The target is disease resistance protein RPM1 from Acorus calamus, possibly a single domain of it.

Target sequence: MPCLKELSLWRCRELKRLPRGIEHLTTLQELRMDNMSEELLERMRGQGVDREKISHTPKVIHVRHNSNGEYKEEMFS

Starting nanobody, numbered sequentially rather than by an antibody scheme: QVQLQESGGGLVQAGGSLRLSCAASGSISSSYYMTWYRQAPGKQREWVATMLNEGLELYASSVEGRFTLSRDNAKNTVYLQMNSLKPEDTAVYYCNLYRSYTHYWGQGTQVTVSS

This is the structural model for those sequences.
């Protein structure tokens, strides 16, 4: 039985919200996101409507390299 | 240690269809998922669609309703059915497999949609 433990969303700029059903990936230990849209990220921050979909995932992280080469990291868990 | 092979690209007129395949081989015995990206000349590689475990599929808004993912688990192959193709879908399509913090890439397959 496949049990997904890691998911990396890399530069999914046209993904505006977390998909329905992602909360059922109960074995997921890490959701890593790279250069995602701000619309998606706002839904996951604070009291955002997608916050609960990642509540069971111990590590949820977003990384971004801006135009200056600077690395920015944000944890959601 | 994972090898990916895309196939199924070609030249097609607008409104036409193509089916891409991404076959994975090598050490893929643990959890993984497969993603399609595409890159048009002079543009950055952009996300198209992701096949998660059974029942979860993600699509970029520009392809939703036109592209459909499917999988043959016996062959470790993911398919991208592309319908109602438009000239803006012209690109090299790459499949990507993610496992254990590593992205594996195929060499790509060219899709050209003429108007």
């Amino acid at each position: 039985m496949p049990c997904l433990k890691e998911l990396s969303l890399w530069r999914c700029r046209e993904l505006k919200r977390l998909p329905r059903g992602i909360e059922h990936l109960t074995t997921l230990q890490e959701l890593r996101m790279d250069n995602m849209s701000e619309e998606l990220l706002e839904r996951m921050r604070g009291q955002g409507v997608d916050r609960e979909k990642i509540s069971h995932t111990p590590k949820v992280i977003h990384v971004r390299h801006n135009s200056n080469g600077e690395y920015k990291e944000e944890m959601f868990s | 240690q994972v090898q990916l092979q895309e196939s199924g690209g070609g030249l097609v007129q607008a409104g036409g269809s193509l089916r891409l395949s991404c076959a994975a081989s090598g050490s893929i015995s643990s959890s993984y998922y497969m993603t399609w990206y595409r890159q048009a000349p002079g543009k950055q590689r952009e996300w198209v669609a992701t096949m998660l475990n059974e029942g979860l599929e993600l699509y970029a808004s520009s392809v939703e309703g036109r592209f459909t993912l499917s999988r043959d688990n016996a062959k470790n192959t993911v398919y991208l059915q592309m319908n109602s193709l438009k000239p803006e879908d012209t690109a090299v399509y790459y499949c990507n497999l993610y496992r254990s913090y590593t992205h594996y890439w195929g060499q790509g397959t060219q899709v050209t949609v003429s108007s």

All structures and outcomes here are computed predictions that no experiment has verified.

Problem: The first mutant changes the binder's Ser31 to Leu in CDR1 and Tyr98 to His in CDR3. Ser31 rests on target Leu4, and Tyr98 on target Glu6 and Ser8. Is this a downgrade from the starting design?

Solution: Yes, a large predicted downgrade, so the starting design remains the current lead. The mutant cannot be placed on the target with confidence. Crowding at 31 or lost packing at 98 could be responsible.

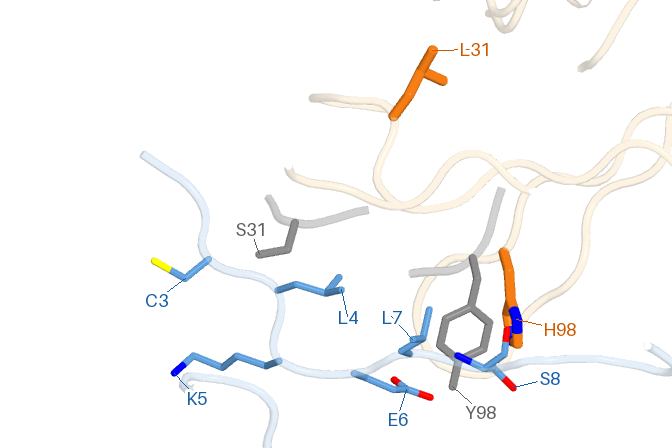
Ser31 to Leu and Tyr98 to His near target Leu4, Glu6 and Ser8, with old side chains gray, new ones orange and target residues blue. Here and below, any dashes link polar atoms that lie close in one sampled model; a bond that most other predictions lack is treated as absent in the text.

Problem: The binder's Leu58, in CDR2, lies against target Pro19. Would changing Leu58 to Asp hurt its grip?

Solution: Yes, predicted binding is much weaker, with no reliable pose. Aspartate probably pays heavily to shed its water beside a nonpolar proline ring that cannot offset its charge.

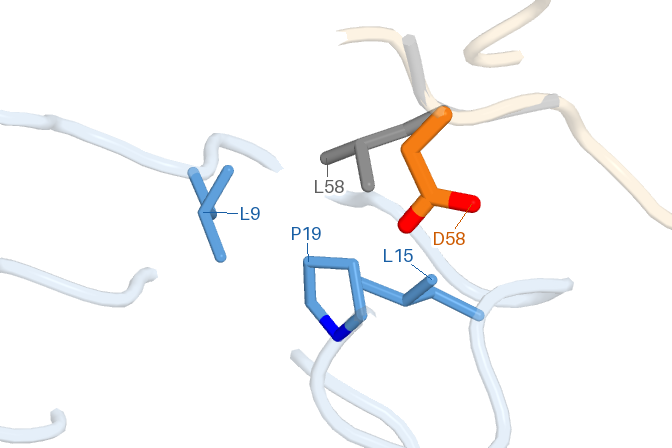
Leu58 to Asp, overlaid on the earlier pose, near target Leu9, Leu15 and Pro19.

Problem: Also in CDR2, Leu52 meets Leu7 on a target strand. Would Leu52 to Asn make the binder better?

Solution: Probably not; it looks far worse, and its placement becomes uncertain. Asparagine is close to leucine in size, which suggests that the hydrophobic character of this contact matters.

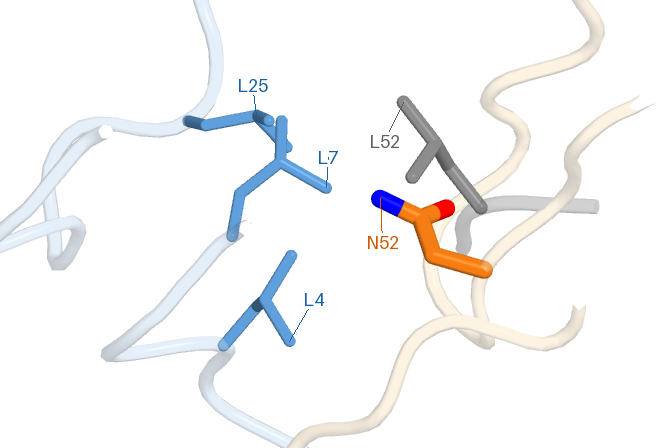
Leu52 to Asn, overlaid on the earlier pose, near target Leu4, Leu7 and Leu25.

Problem: Tyr33 in CDR1 touches target Leu7 and Ser8 and hydrogen-bonds to the latter's backbone. Should Tyr33 to Leu be considered a downgrade?

Solution: Yes, it is predicted to be worse, and no dependable pose emerges. Leucine is hydrophobic but lacks tyrosine's ring and hydroxyl, so the reach, the hydrogen bond or both probably count.

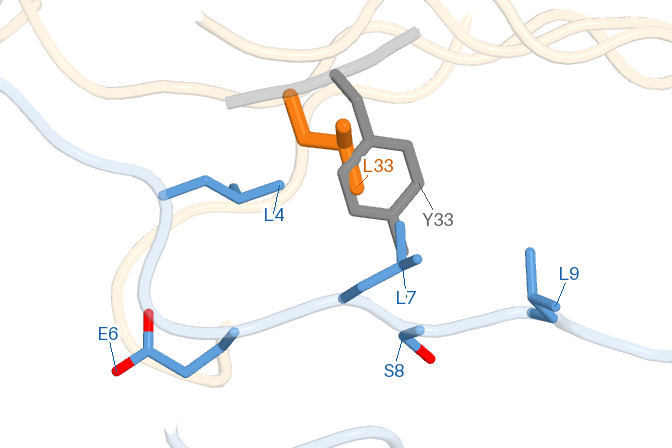
Tyr33 to Leu beside target Leu7 and Ser8.

Problem: Asn53 in CDR2 grazes target Leu25, while His103 in CDR3 hydrogen-bonds to target Ser8 and leans on Trp10. Would Asn53 to Trp with His103 to Asp loosen the binder's hold?

Solution: Yes, binding is expected to weaken sharply, and the new contacts cannot be trusted. Tryptophan may be too bulky, or aspartate may sit poorly against the target's aromatic ring; the pair does not tell us which.

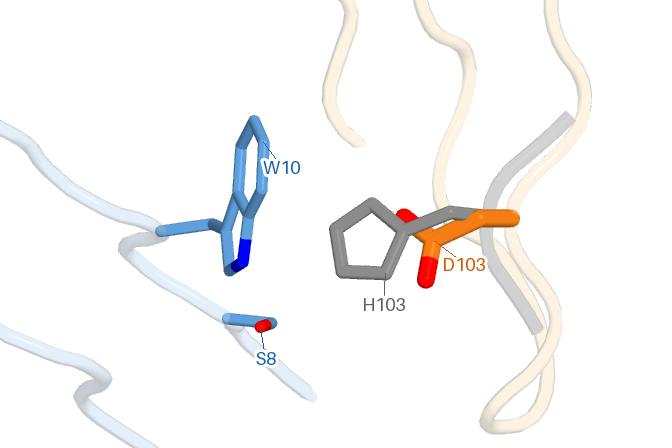
His103 to Asp, overlaid on the earlier pose, near target Ser8 and Trp10.

Problem: Leu56 in CDR2 covers target Gly21 and Leu25, and the backbone of Ser100 in CDR3 hydrogen-bonds to target Glu6. Would Leu56 to Ile with Ser100 to Val improve the binder?

Solution: Probably not; it looks much worse and has no convincing pose. Both new side chains branch next to the backbone and might restrict their loops, but neither can be blamed individually.

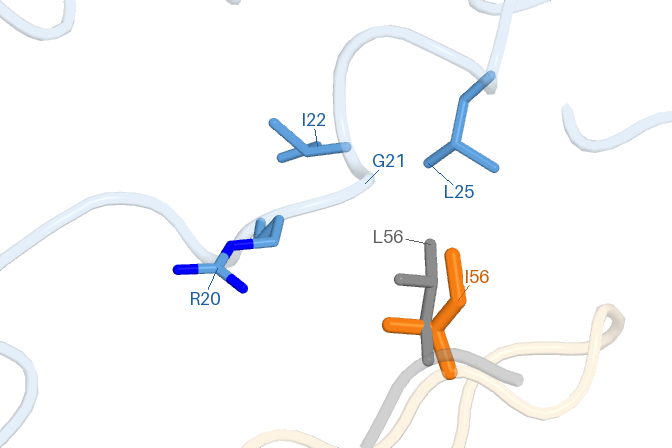
Leu56 to Ile, overlaid on the earlier pose, near target Gly21 and Leu25.

Problem: The binder's Tyr33 holds target Leu7 and Ser8, and its Leu58 touches target Pro19. Is Tyr33 to Asp with Leu58 to Tyr a step down from the current lead?

Solution: Yes, a steep one in the prediction, with the pose unresolved. Replacing Tyr33 has already proved costly, and a short, charged substitute could explain much of this loss. Tyrosine at 58 cannot be judged separately.

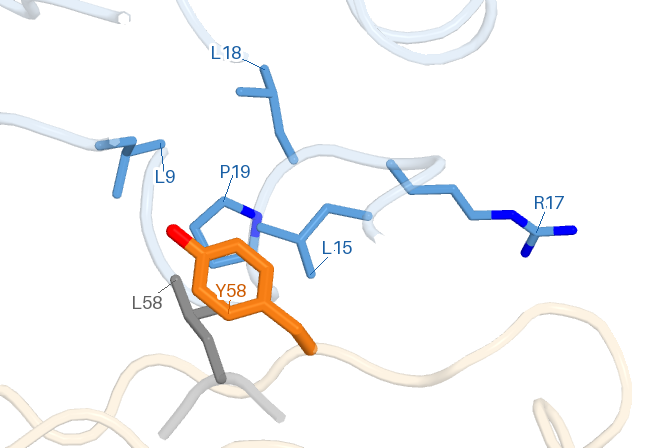
Leu58 to Tyr near target Leu9, Leu15 and Pro19.

Problem: In CDR2, Leu52 contacts target Leu7, and Leu56 contacts target Gly21 and Leu25. Would Leu52 to Pro with Leu56 to Tyr hurt the grip?

Solution: Yes, modelled binding falls a long way, leaving no clear placement. Proline may distort the loop while giving up a useful leucine, and tyrosine may be too large for its site.

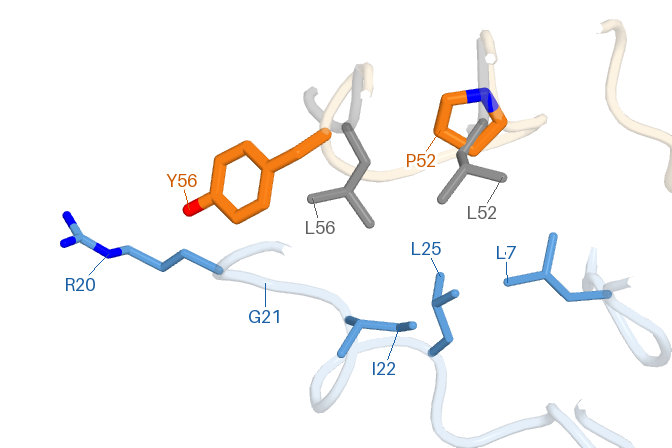
Leu52 to Pro and Leu56 to Tyr, overlaid on the earlier pose, near target Leu7, Gly21 and Leu25.

Problem: The binder's Tyr33 and His103 both hydrogen-bond to target Ser8, and they touch target Leu7 and Trp10, respectively. Would Tyr33 to Met with His103 to Trp make a better binder?

Solution: Probably not; it looks far worse, and its position on the target is unsettled. Methionine cannot reproduce the hydroxyl's bond, and tryptophan may not fit where histidine does.

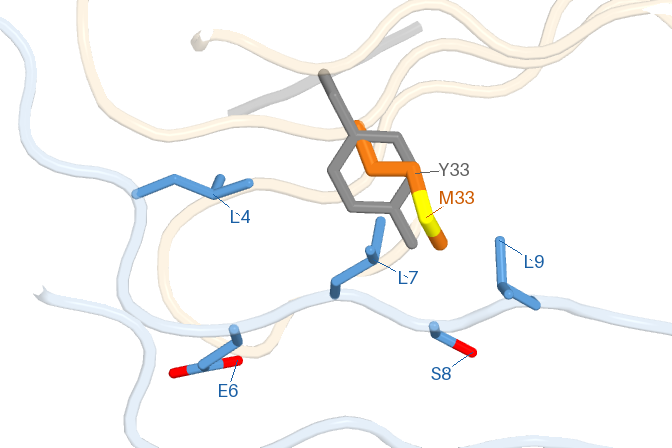
Tyr33 to Met, overlaid on the earlier pose, near target Leu7 and Ser8.

Problem: The binder's Asn53 makes only glancing contact with target Leu25. Should Asn53 to Ile be considered a downgrade?

Solution: No, it is a predicted upgrade and becomes the current lead. Ile53 still only brushes Leu25. Elsewhere, binder Ser31 gains contact with target Cys3, while Tyr33 stops packing against target Ser8 and Tyr101 loses its backbone hydrogen bond to target Glu6. A modest hydrophobic side chain may suit this spot, but the contacts do not clearly explain the gain.

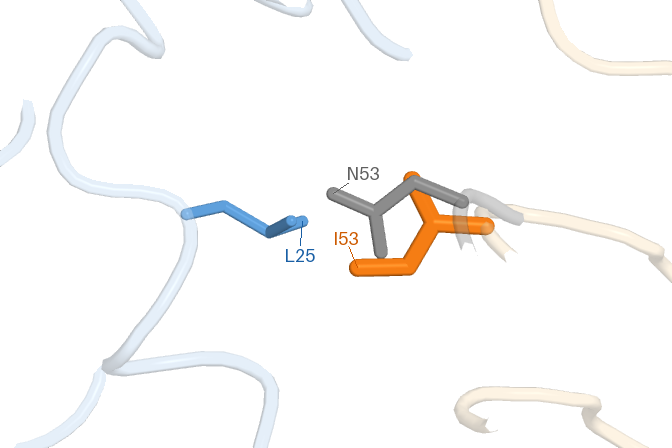
Asn53 to Ile beside target Leu25.

Problem: In the current lead, Leu56 touches target Pro19, Gly21 and Leu25, and Tyr98 touches target Ser8. Would Leu56 to Ile with Tyr98 to Thr weaken the hold?

Solution: Yes, binding is predicted to weaken. Ile56 keeps only Leu25, and Thr98 finds no lasting partner. The binder gains contacts at target Leu15, Glu14 and Glu6, but loses packing at Cys3 and Trp10 and the hydrogen bond from its own Ser100. Removing the ring at 98 may unsettle CDR3, though either edit could contribute.

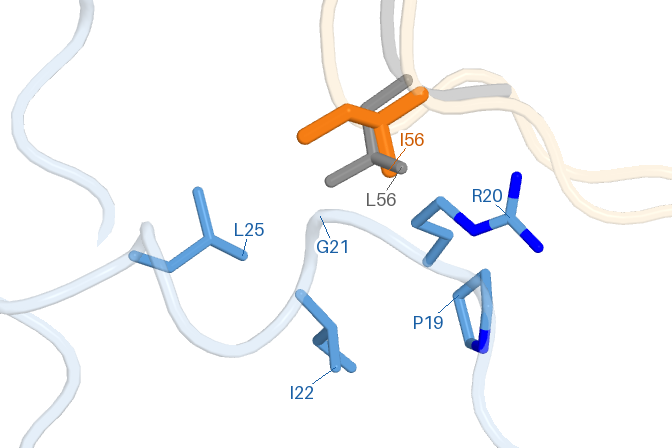
Leu56 to Ile near target Pro19, Gly21 and Leu25.

Problem: In CDR3, the Ser100 backbone bonds to target Glu6, while Tyr101 lies against target Glu30 and hydrogen-bonds to it. Would Ser100 to Asp with Tyr101 to Lys make the binder better?

Solution: Probably not; it looks about unchanged, and the current lead stays. Neither new residue engages the target consistently, despite the prospect of a lysine-glutamate salt bridge. Binder Ile53 settles onto target Leu25, while His103 leaves target Trp10. The lost contacts may be worth little, or the new packing may offset them.

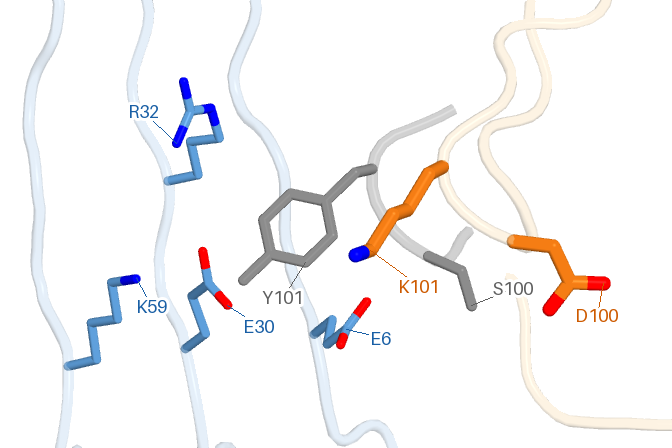
Ser100 to Asp and Tyr101 to Lys near target Glu6, Glu30 and Arg32.

Problem: Glu54 in CDR2 has no regular partner on the target, and Ser100 in CDR3 bonds to target Glu6 through its backbone. Is Glu54 to Leu with Ser100 to Gly a downgrade?

Solution: No, it is a computed upgrade, and both edits join Ile53 in the current lead. Leu54 reaches target His24 and Leu25, and Gly100 keeps the backbone bond, which needs no side chain. Binder Ile53 also presses on target Leu25, and framework Gln44 on target Arg11. A broader hydrophobic patch plausibly helps, although glycine's flexibility may share the credit.

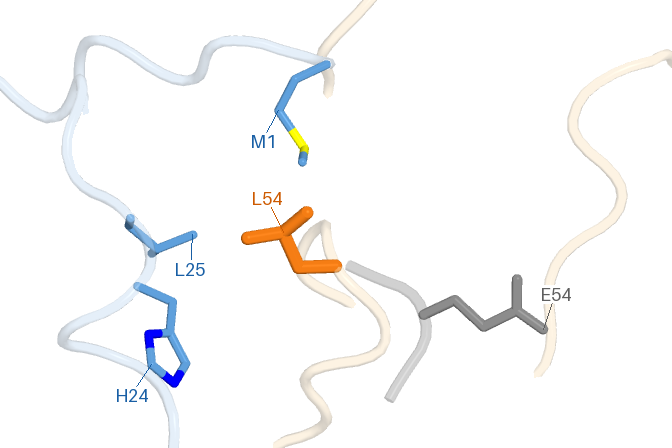
Glu54 to Leu near target His24 and Leu25, with the earlier binder overlaid on the new pose.

Problem: The binder's Tyr33 now lies on target Leu4 and Leu7 and bonds to the Ser8 backbone, while its His103 touches target Trp10. Would Tyr33 to Leu with His103 to Tyr hurt the grip?

Solution: Yes, expected binding drops greatly, and no trustworthy pose remains. This agrees with the earlier loss from leucine at 33, and the larger ring at 103 may add to it.

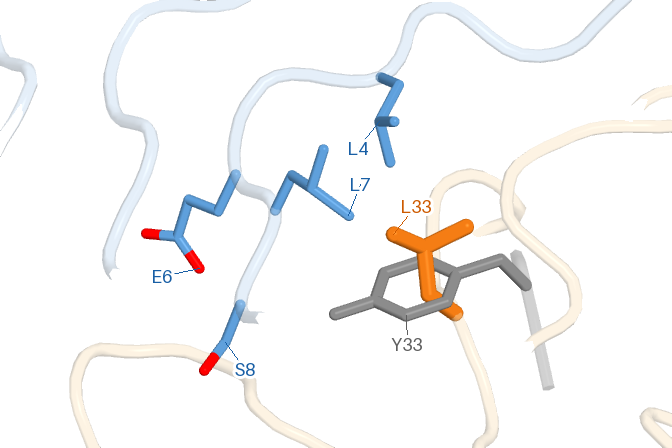
Tyr33 to Leu near target Leu4, Leu7 and Ser8.

Problem: In CDR2, Leu56 sits on target Gly21 and Leu25, and Leu58 on target Pro19. Would Leu56 to Ile with Leu58 to Phe improve the binder?

Solution: Probably, yes, and both edits enter the current lead. Ile56 keeps the same partners, while Phe58 spans target Leu9, Leu15 and Pro19. Binder Ile53 also picks up target Cys3. The ring likely fills this hydrophobic patch more fully than leucine, though its effect is not isolated. Ile56, present in two earlier losing mutants, is evidently tolerable in this company.

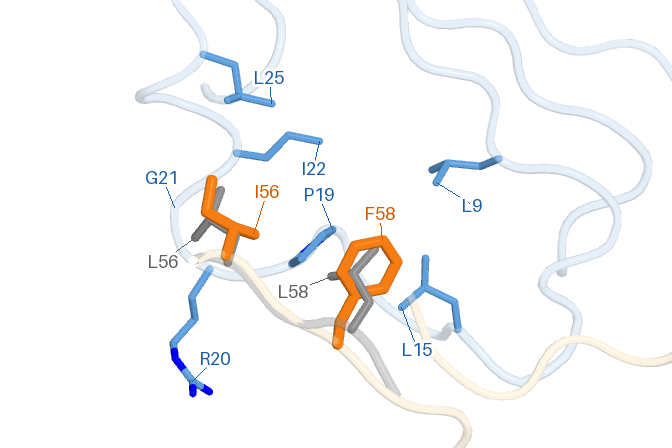
Leu56 to Ile and Leu58 to Phe near target Leu9, Leu15, Pro19, Gly21 and Leu25.

Problem: The binder's Tyr33 engages target Leu4, Leu7 and Ser8, and its Phe58 covers target Leu9, Leu15 and Pro19. Should Tyr33 to Arg with Phe58 to Val count as a downgrade?

Solution: Yes, a severe predicted one, with no credible placement, so the current lead stands. Arginine probably brings an unwelcome charge among leucines, and valine may be too short to replace the ring.

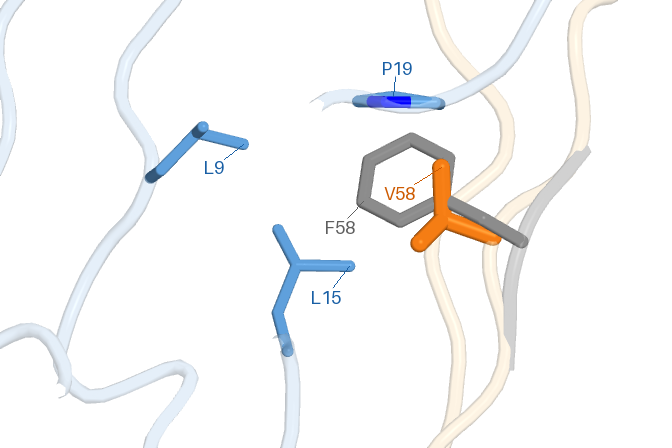
Phe58 to Val, overlaid on the earlier pose, near target Leu9, Leu15 and Pro19.

The best design carries Asn53 to Ile, Glu54 to Leu, Leu56 to Ile, Leu58 to Phe and Ser100 to Gly. It is predicted to be far better than the start, with a confidently modelled interface.

Final sequence: QVQLQESGGGLVQAGGSLRLSCAASGSISSSYYMTWYRQAPGKQREWVATMLILGIEFYASSVEGRFTLSRDNAKNTVYLQMNSLKPEDTAVYYCNLYRGYTHYWGQGTQVTVSS

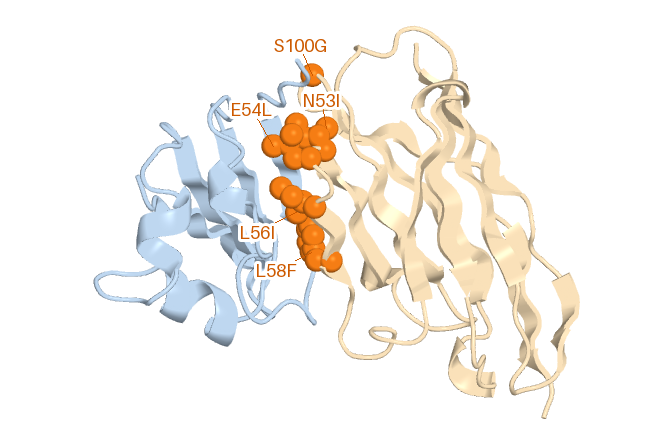
The final complex, with the target pale blue, the binder pale orange and the side chains that differ from the start as orange spheres.

Against this target, the predictions favor a hydrophobic CDR2. Leu52 meets target Leu7, Ile53 covers target Pro2, Cys3, Leu4 and Leu25, Leu54 reaches target His24, Ile56 rests on target Gly21 and Leu25, and Phe58 spans target Leu9, Leu15 and Pro19. Of the retained edits, only Ile53 shows a benefit on its own.

They also favor keeping the binder's Tyr33, which combines packing with a hydrogen bond to the target backbone; every mutant replacing it fares worse. Binder Tyr98 and His103, both at target Ser8, seem worth keeping too, although that evidence comes from paired edits. Glycine suffices at binder position 100, and Tyr101 appears less critical. The framework supplies contacts that no edit tests: Tyr37 and Trp105 at target Trp10, Trp47 at target Cys12 and Leu15, and Ser61 and Ser62 at target Glu14.

The predictions argue against small polar or charged residues at binder positions 52 and 58, and against giving up the tyrosine at 33. They favor extending nonpolar contact from CDR2 while preserving the hydrogen bonds to the target's strand.